# Editing an antibody Fv against a lysozyme inhibitor LprI domain

A glutamate, set in a helix near leucine and alanine side chains, marks the site studied here on a lysozyme inhibitor LprI N-terminal domain-containing protein from Roseobacteraceae. All structures were modelled, and the effects on binding were predicted from those models rather than measured.

Target: MTAAALLFALPLTIAARADTISERQLSADYAVCLGRLTAVTEHMWLMQDPLADALALRRDWVKALYDATRLLLPGDTPLREQHMMLRIRARRDQEQLLEAGAFSKDSRRARMAEATATRQLFTCHQLVTR

Starting Fv: VH: EVKLEESGGGLVQPGGSLKLSCAASGFTFDEYTLSWVRQTPDKRLELVAATYEIVGLNYYPDSVKGRFTISRDRAKNTLYLQMSSLKSEDTAMYYCTRRSPFGYHGEDYWGQGTLVTVSA VL: DIVMTQSQKFMSTSVGDRVTVTCKASQNVGNRLAWYQQKPGQSPKGLIYSASNRASGVPDRFIGSGSGTDFTLTISNVQSGDLAEYFCQQSLTEPPTFGAGTKLELK

Predicted complex (target, then binder):
Amino acid sequence: MTAAALLFALPLTIAARADTISERQLSADYAVCLGRLTAVTEHMWLMQDPLADALALRRDWVKALYDATRLLLPGDTPLREQHMMLRIRARRDQEQLLEAGAFSKDSRRARMAEATATRQLFTCHQLVTR
Amino acid sequence: EVKLEESGGGLVQPGGSLKLSCAASGFTFDEYTLSWVRQTPDKRLELVAATYEIVGLNYYPDSVKGRFTISRDRAKNTLYLQMSSLKSEDTAMYYCTRRSPFGYHGEDYWGQGTLVTVSA
Amino acid sequence: DIVMTQSQKFMSTSVGDRVTVTCKASQNVGNRLAWYQQKPGQSPKGLIYSASNRASGVPDRFIGSGSGTDFTLTISNVQSGDLAEYFCQQSLTEPPTFGAGTKLELK
Repeated sequence: MTAAALLFALPLTIAARADTISERQLSADYAVCLGRLTAVTEHMWLMQDPLADALALRRDWVKALYDATRLLLPGDTPLREQHMMLRIRARRDQEQLLEAGAFSKDSRRARMAEATATRQLFTCHQLVTR
Repeated sequence: EVKLEESGGGLVQPGGSLKLSCAASGFTFDEYTLSWVRQTPDKRLELVAATYEIVGLNYYPDSVKGRFTISRDRAKNTLYLQMSSLKSEDTAMYYCTRRSPFGYHGEDYWGQGTLVTVSA
Repeated sequence: DIVMTQSQKFMSTSVGDRVTVTCKASQNVGNRLAWYQQKPGQSPKGLIYSASNRASGVPDRFIGSGSGTDFTLTISNVQSGDLAEYFCQQSLTEPPTFGAGTKLELK
């Protein structure tokens, strides 16, 4: 089997794994990551950051992954709803960290919030490059 | 102990190219935003490149966009600035700096600088 | 870009004096304001971050204050080693931007 044949097989192999426990965890991980990236993108737009539009493209890529893995979940609507709530909560939590990092008058709280927001986004980066 | 040490500056003719290096030690290289700040002869300070590891994006002001490229070599803990199409207004002392991941707290460490002179 | 204005280019002082360096931002930067000290022939050194927090090893006589658009660096009991150039920088909005500097000189 050539390297070219392996590259054409990868998308089909991913789709065939949709019903495993690792697929459910992967969909949950994308939900959390989408929430976090949405919060960062919105924060950067609020701050008129020139990198905001480039980050939005990365958020949209994660959204496509989230949508794809969510549709491959079993027909159990509570699970899909749970992943939607994970996304909403992750967005809210990340927004609070970014606001504290940028605007808190307490320098220690601001630095801790920035560090936490950073670790959470680095985890998203690792997920996307698996 | 955090250390940043620049090298690679020199005299270059207009239109020329130069690659600056910054050897970093004393901190986890990937956990920080790294940047190049230049000081022109009139003492003004200007950010000329930043690499934001947290979001995987690079920033360049319009004055150098398309001519300067920032990059990291994680294996060597080294930051680079590739400069091309150099102009006389690029004459400056170039500093390697360390910033927090989102940059909210300024440049907490500066190297000693490396001088770039662009002259006919 | 946010313009940072240091209206005094030079300030004359004597050892033991109290001096105040001002910095004004063209828009609200919260408390994301840093001060740097640059002695002749040296690179800039971080002095104050987040408007009022001293960097490690910075003496108590350096006091940063302000928020929003108006910031000050106060140096009490000026020492000869404090004769340097002082730059402010906003770090809330990309790109971070610097003031033009205020040089503290001996009378």

Numbering is sequential along each chain. Binder residues carry VH or VL, and unprefixed residues belong to the target.

## Design 1: VH F102Y, VH Y104Q, VL N31W, VL N53T

For this variant, predicted affinity declined sharply. VH F102, in CDR-H3, had rested against L98, E114, A117 and L121, while VH Y104 hydrogen-bonded to H43. Both VL positions were peripheral. The variant could not be placed reliably, though added polarity at either aromatic position may have contributed.

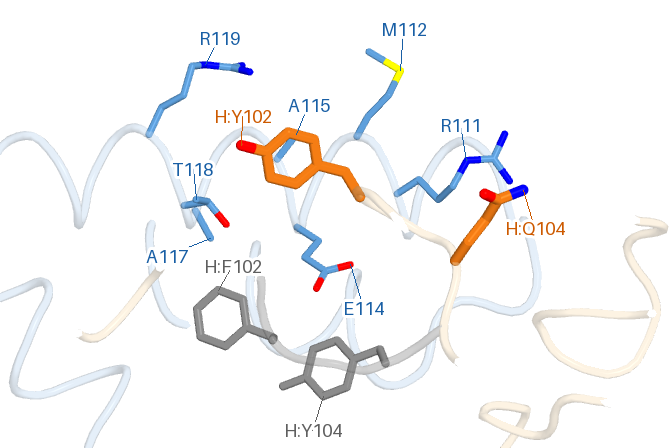
VH F102Y and VH Y104Q are overlaid on the earlier pose near E114, A117 and T118, with old side chains gray, new ones orange and target residues blue. Only one of the repeated predictions is pictured each time, with dashes for its possible hydrogen bonds; the discussion ignores those that don't recur across predictions.

## Design 2: VH I54E, VH G56V, VH Y59E, VL S50L

Following these edits, the modelled complex was much less stable. In CDR-H2, VH I54 had covered T118 and L121, VH Y59 lay on P50 and L51, and the VH G56 backbone bonded to R58. VL S50 only grazed the target. No dependable pose emerged; glutamates plausibly suited these largely nonpolar patches poorly.

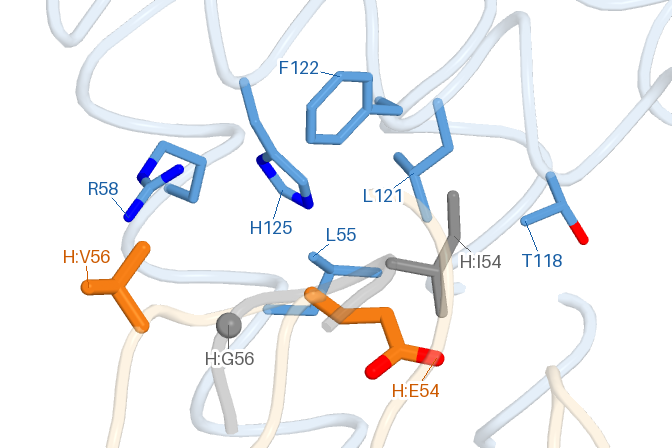
VH I54E and VH G56V are shown with R58, T118 and L121.

## Design 3: VH Y52P, VH L57P, VH N58S, VH Y59P

With these edits, the complex was expected to be far less stable. VH Y52, VH L57 and VH Y59 had all contacted L51, which VH N58 brushed. The new pose was uncertain. Proline restricts the backbone and lacks an amide hydrogen, so these prolines may have distorted CDR-H2.

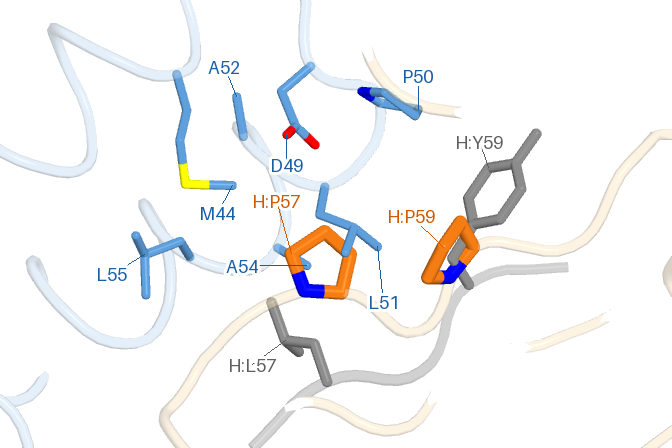
VH L57P and VH Y59P are overlaid on the earlier pose beside P50, L51 and L55.

## Design 4: VH I54V

VH I54V was predicted to enhance binding and became the running best. Valine contacted T118 and L121 just as isoleucine had. The shorter branched side chain may have fitted the helix more comfortably, but the contacts did not explain the gain.

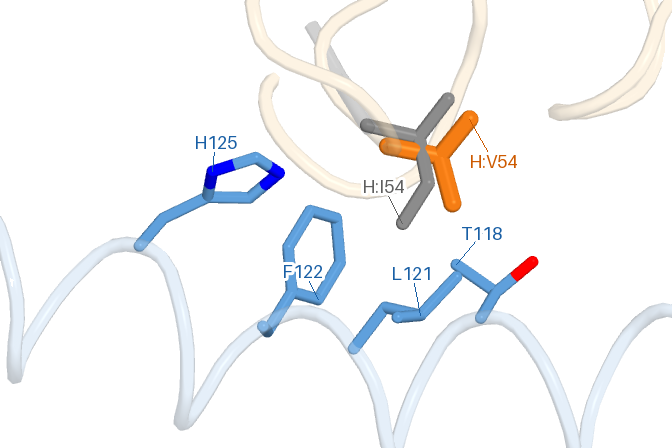
VH I54V is shown with T118, L121 and F122.

## Design 5: VH E31A, VH P101Q, VH F102H, VL T93Y

Computed affinity fell steeply for this variant. VH P101 had lain against E114 and T118, next to the patch held by VH F102, whereas VH E31 and VL T93 were marginal. Modelling found no trustworthy pose. Losing the proline's rigidity or the phenyl ring's nonpolar face could have been responsible.

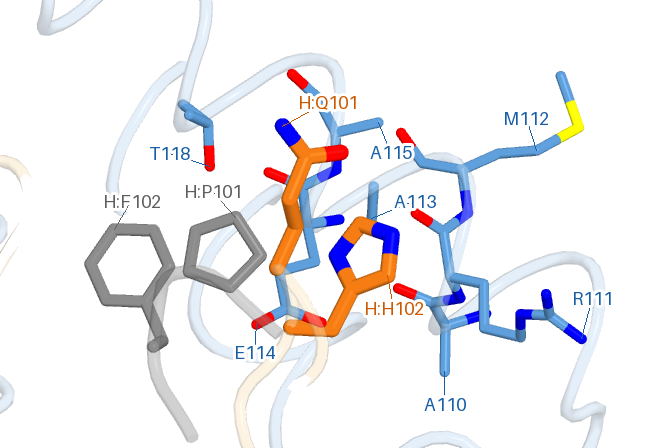
VH F102H and VH P101Q are overlaid on the earlier pose near E114 and T118.

## Design 6: VH D30Y, VH E31K, VH F102N, VL L92I

After these edits, the predicted complex was much less stable and had no reliable pose. VH D30 and VH E31 had only skimmed F122 and T118, and VL L92 had contacted M47 and F103. A small, polar asparagine at VH 102 seemed a poor cover for L98 and L121, although its effect was not isolated.

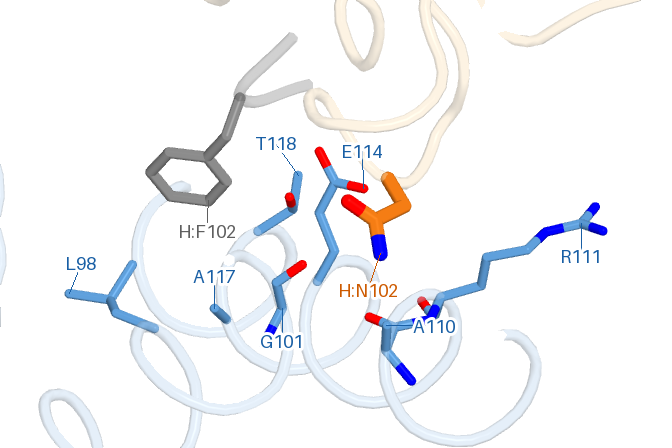
VH F102N is overlaid on the earlier pose near L98, E114 and A117.

## Design 7: VH T33V, VH L57I, VH N58T, VH S100R

Given these edits, the complex was expected to be more stable, and all were carried forward. VH V33 reached L51, where threonine had made no steady contact. VH I57 kept L51, A54 and L55, while VH T58 stayed peripheral. VH R100 replaced serine's hydrogen bond to E114 with a salt bridge and bonded to the G101 backbone, despite lying near the like-charged R111.

The pose shifted, bringing VH L47 onto P50, VH V54 onto F122 and VH V55 onto L121. VH Y52 loosened from L51, VH P101 left T118, and VH F102 lost its backbone bond to E114. Charge pairing and added nonpolar contact may both have helped.

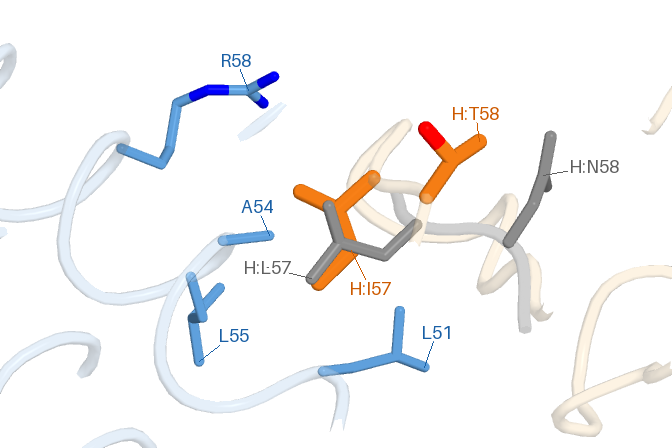
VH L57I and VH N58T are shown with L51, A54 and L55.

## Design 8: VH Y52T, VH Y104V, VL A51V, VL S91G

This set was predicted to reduce binding greatly. VH Y104 had contacted H43, G101, A102 and E114 and bonded to the L98 backbone; valine only skirted that region. VL G91 lost serine's hydrogen bond to Q48, VH 52 remained marginal, and VL 51 stayed clear of the target. The pose moved and VH R100 lost its G101 bond, suggesting that the smaller side chains left the interface undersupported.

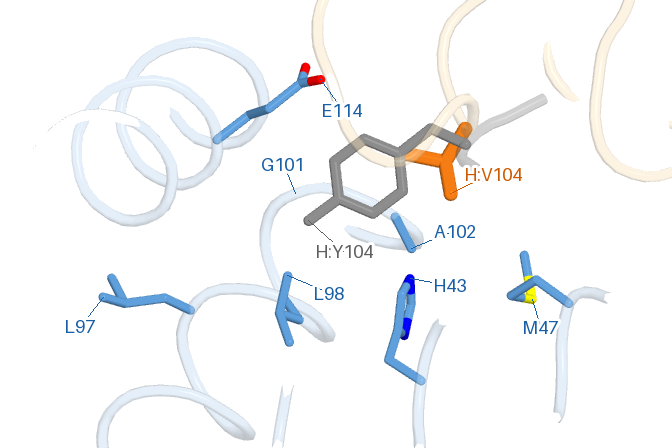
VH Y104V is shown with H43, L98, G101 and A102.

## Design 9: VH V55P, VH G56R, VH I57L, VH T58P

For this variant, modelled affinity dropped markedly. VH P55 contacted A54 and L55 but lost valine's hold on L121 and its backbone bonds to R58 and H125. VH L57 retained only A54, and VH 56 and VH 58 stayed peripheral. In the shifted pose, VH V54 left T118 and F122. New contacts elsewhere apparently failed to offset the disruption of CDR-H2.

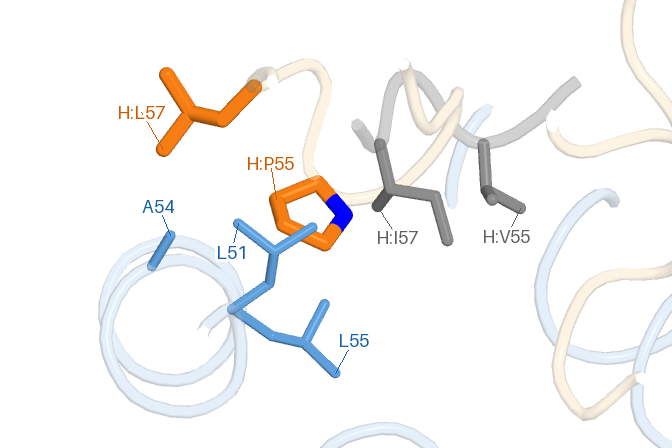
VH V55P and VH I57L are shown with L51, A54 and L55, with the old binder overlaid on the new pose.

## Design 10: VH Y52L, VH R99H, VH F102S, VL R32L

Following these edits, the computed complex was far less stable. VH R99 had formed a salt bridge with D49, VH F102 had nestled among V40, M44, L98, A117 and L121, and VL R32 had rested on Q48. VH Y52 had made only light contact. No pose was convincing, perhaps because serine could not fill the phenylalanine's place.

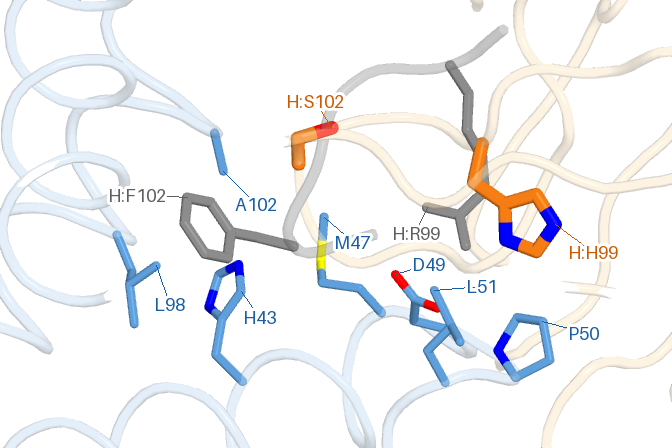
VH F102S and VH R99H are overlaid on the earlier pose near D49, L51 and L98.

## Design 11: VH R99Y

With VH R99Y alone, the complex was expected to be much less stable. The D49 salt bridge disappeared, and tyrosine found no steady partner. As the pose shifted, VH R100, VH P101 and VH G103 lost interactions with G101, E114 and D49, respectively. In this background, the arginine appeared to help position CDR-H3.

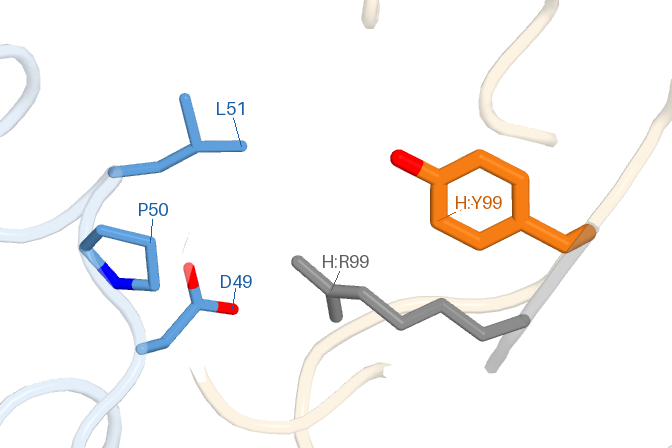
VH R99Y is shown with D49, P50 and L51.

## Design 12: VH G56D, VH Y104L, VH H105V, VL T93S

These edits were predicted to leave binding about the same and were not kept. VH L104 retained G101, A102 and E114 but lost H43 and the bond to L98, while VH 105 remained marginal. VH D56 and VL S93 gained backbone hydrogen bonds to R58 and Q48, respectively. VH I57 also reached R58, and VH F102 reached T118. Gains and losses may have cancelled.

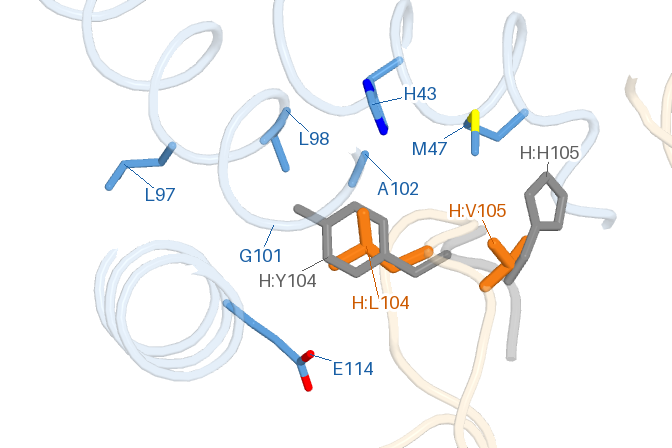
VH Y104L and VH H105V are shown with H43, M47, G101 and E114.

## Design 13: VH Y104L

For VH Y104L alone, predicted affinity declined. Leucine merely brushed M47 and A102, giving up tyrosine's broad contact and its bond to L98, and VH R100 lost its G101 bond. This suggested that the companion edits in design 12 had compensated for the missing ring and hydroxyl.

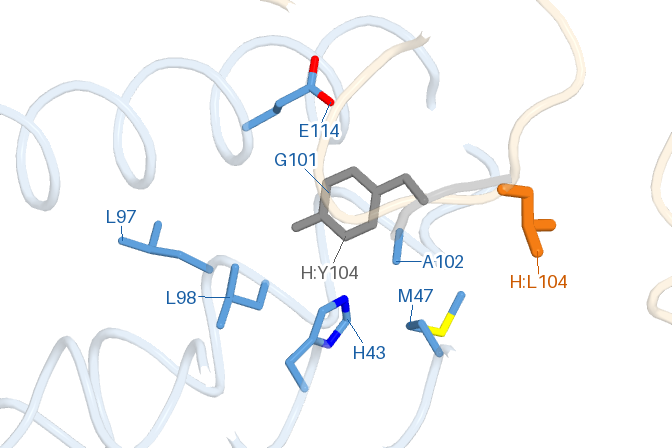
VH Y104L is shown with H43, M47, L98 and A102.

## Design 14: VH G103F

Following VH G103F, the modelled complex was less stable. Phenylalanine reached A102, but glycine's backbone bond to D49 was lost. VH E31 gained T118 and VH Y104 gained D49, while VH L47 left P50 and VH F102 left M44. The loop probably accommodated glycine better than a bulky ring.

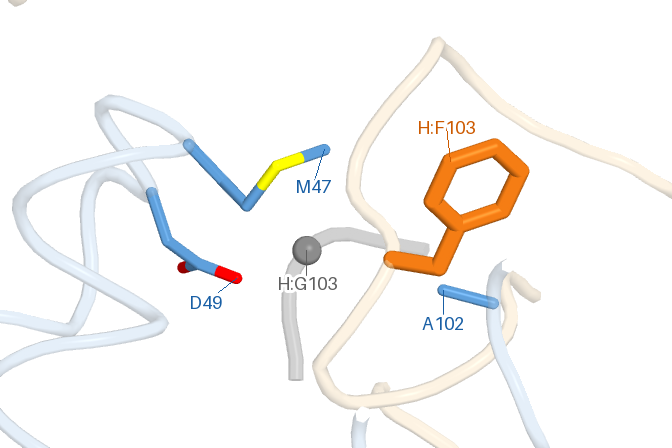
VH G103F is shown with M47, D49 and A102.

## Design 15: VH G56D, VH R99Y, VL L92Y, VL E94V

With these edits, the complex was expected to be more stable, and the design became the running best. VH Y99 gave up the salt bridge but this time lay against D49 and hydrogen-bonded to it. VH D56 bonded to R58 through its backbone. VL V94 contacted P50 and removed a negative charge near D53, while VL Y92 grazed Q48. VH Y52 gained a hydrogen bond to T118, and VH F102 lost M44.

Because VH R99Y had fared badly alone, its effect evidently depended on the accompanying edits. Relief of repulsion at VL 94 was a plausible contributor, but was not tested separately.

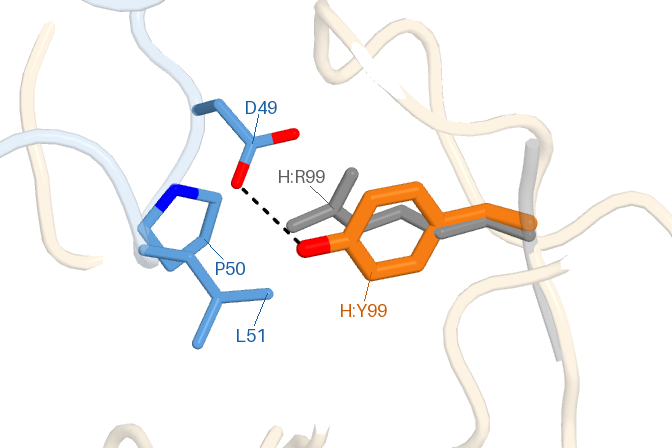
VH R99Y is shown beside D49, P50 and L51.

## The final design

Design 15 was the best overall, with a confidently modelled interface and predicted binding far better than the start. It carried VH T33V, I54V, G56D, L57I, N58T, R99Y and S100R, together with VL L92Y and E94V.

Final Fv: VH: EVKLEESGGGLVQPGGSLKLSCAASGFTFDEYVLSWVRQTPDKRLELVAATYEVVDITYYPDSVKGRFTISRDRAKNTLYLQMSSLKSEDTAMYYCTRYRPFGYHGEDYWGQGTLVTVSA VL: DIVMTQSQKFMSTSVGDRVTVTCKASQNVGNRLAWYQQKPGQSPKGLIYSASNRASGVPDRFIGSGSGTDFTLTISNVQSGDLAEYFCQQSYTVPPTFGAGTKLELK

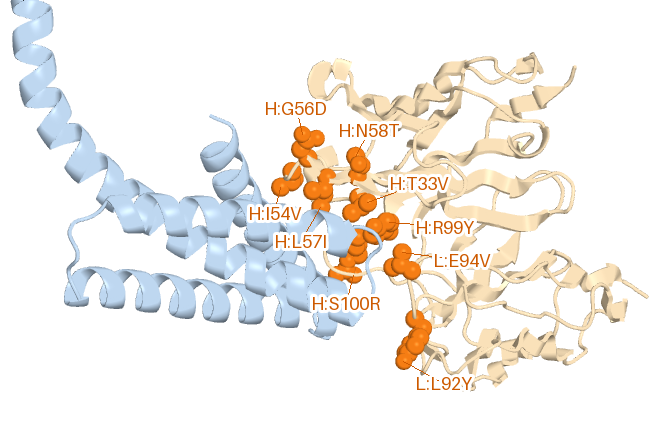
The whole final complex is shown with the target pale blue, the binder pale orange and side chains that differ from the start as orange spheres.

## What the target wants from a binder

The predictions favored nonpolar cover for P50, L51, A54 and L55, supplied by branched side chains at VH 33, 47, 55 and 57 and VL 94, along with VH Y59. Valine was preferred to isoleucine at VH 54, against T118, L121 and F122. Phenylalanine at VH 102 occupied the patch around L98, A117 and L121. Every design replacing it fared far worse, though each carried other edits.

Among polar contacts, the models favored arginine at VH 100 for E114, CDR-H2 backbone bonds to R58, and glycine at VH 103 for D49. VH 99 appeared to need a side chain that engaged D49, which tyrosine managed only alongside other edits. Tyrosine was also preferred at VH 104, although in the final model it lay against P50 and bonded to M47 through its backbone.

The predictions argued against bulk at VH 103 and a smaller side chain at VH 104. Less directly, through grouped edits, they disfavored prolines in CDR-H2, polar replacements for VH F102, and acidic side chains facing the nonpolar patches or D53.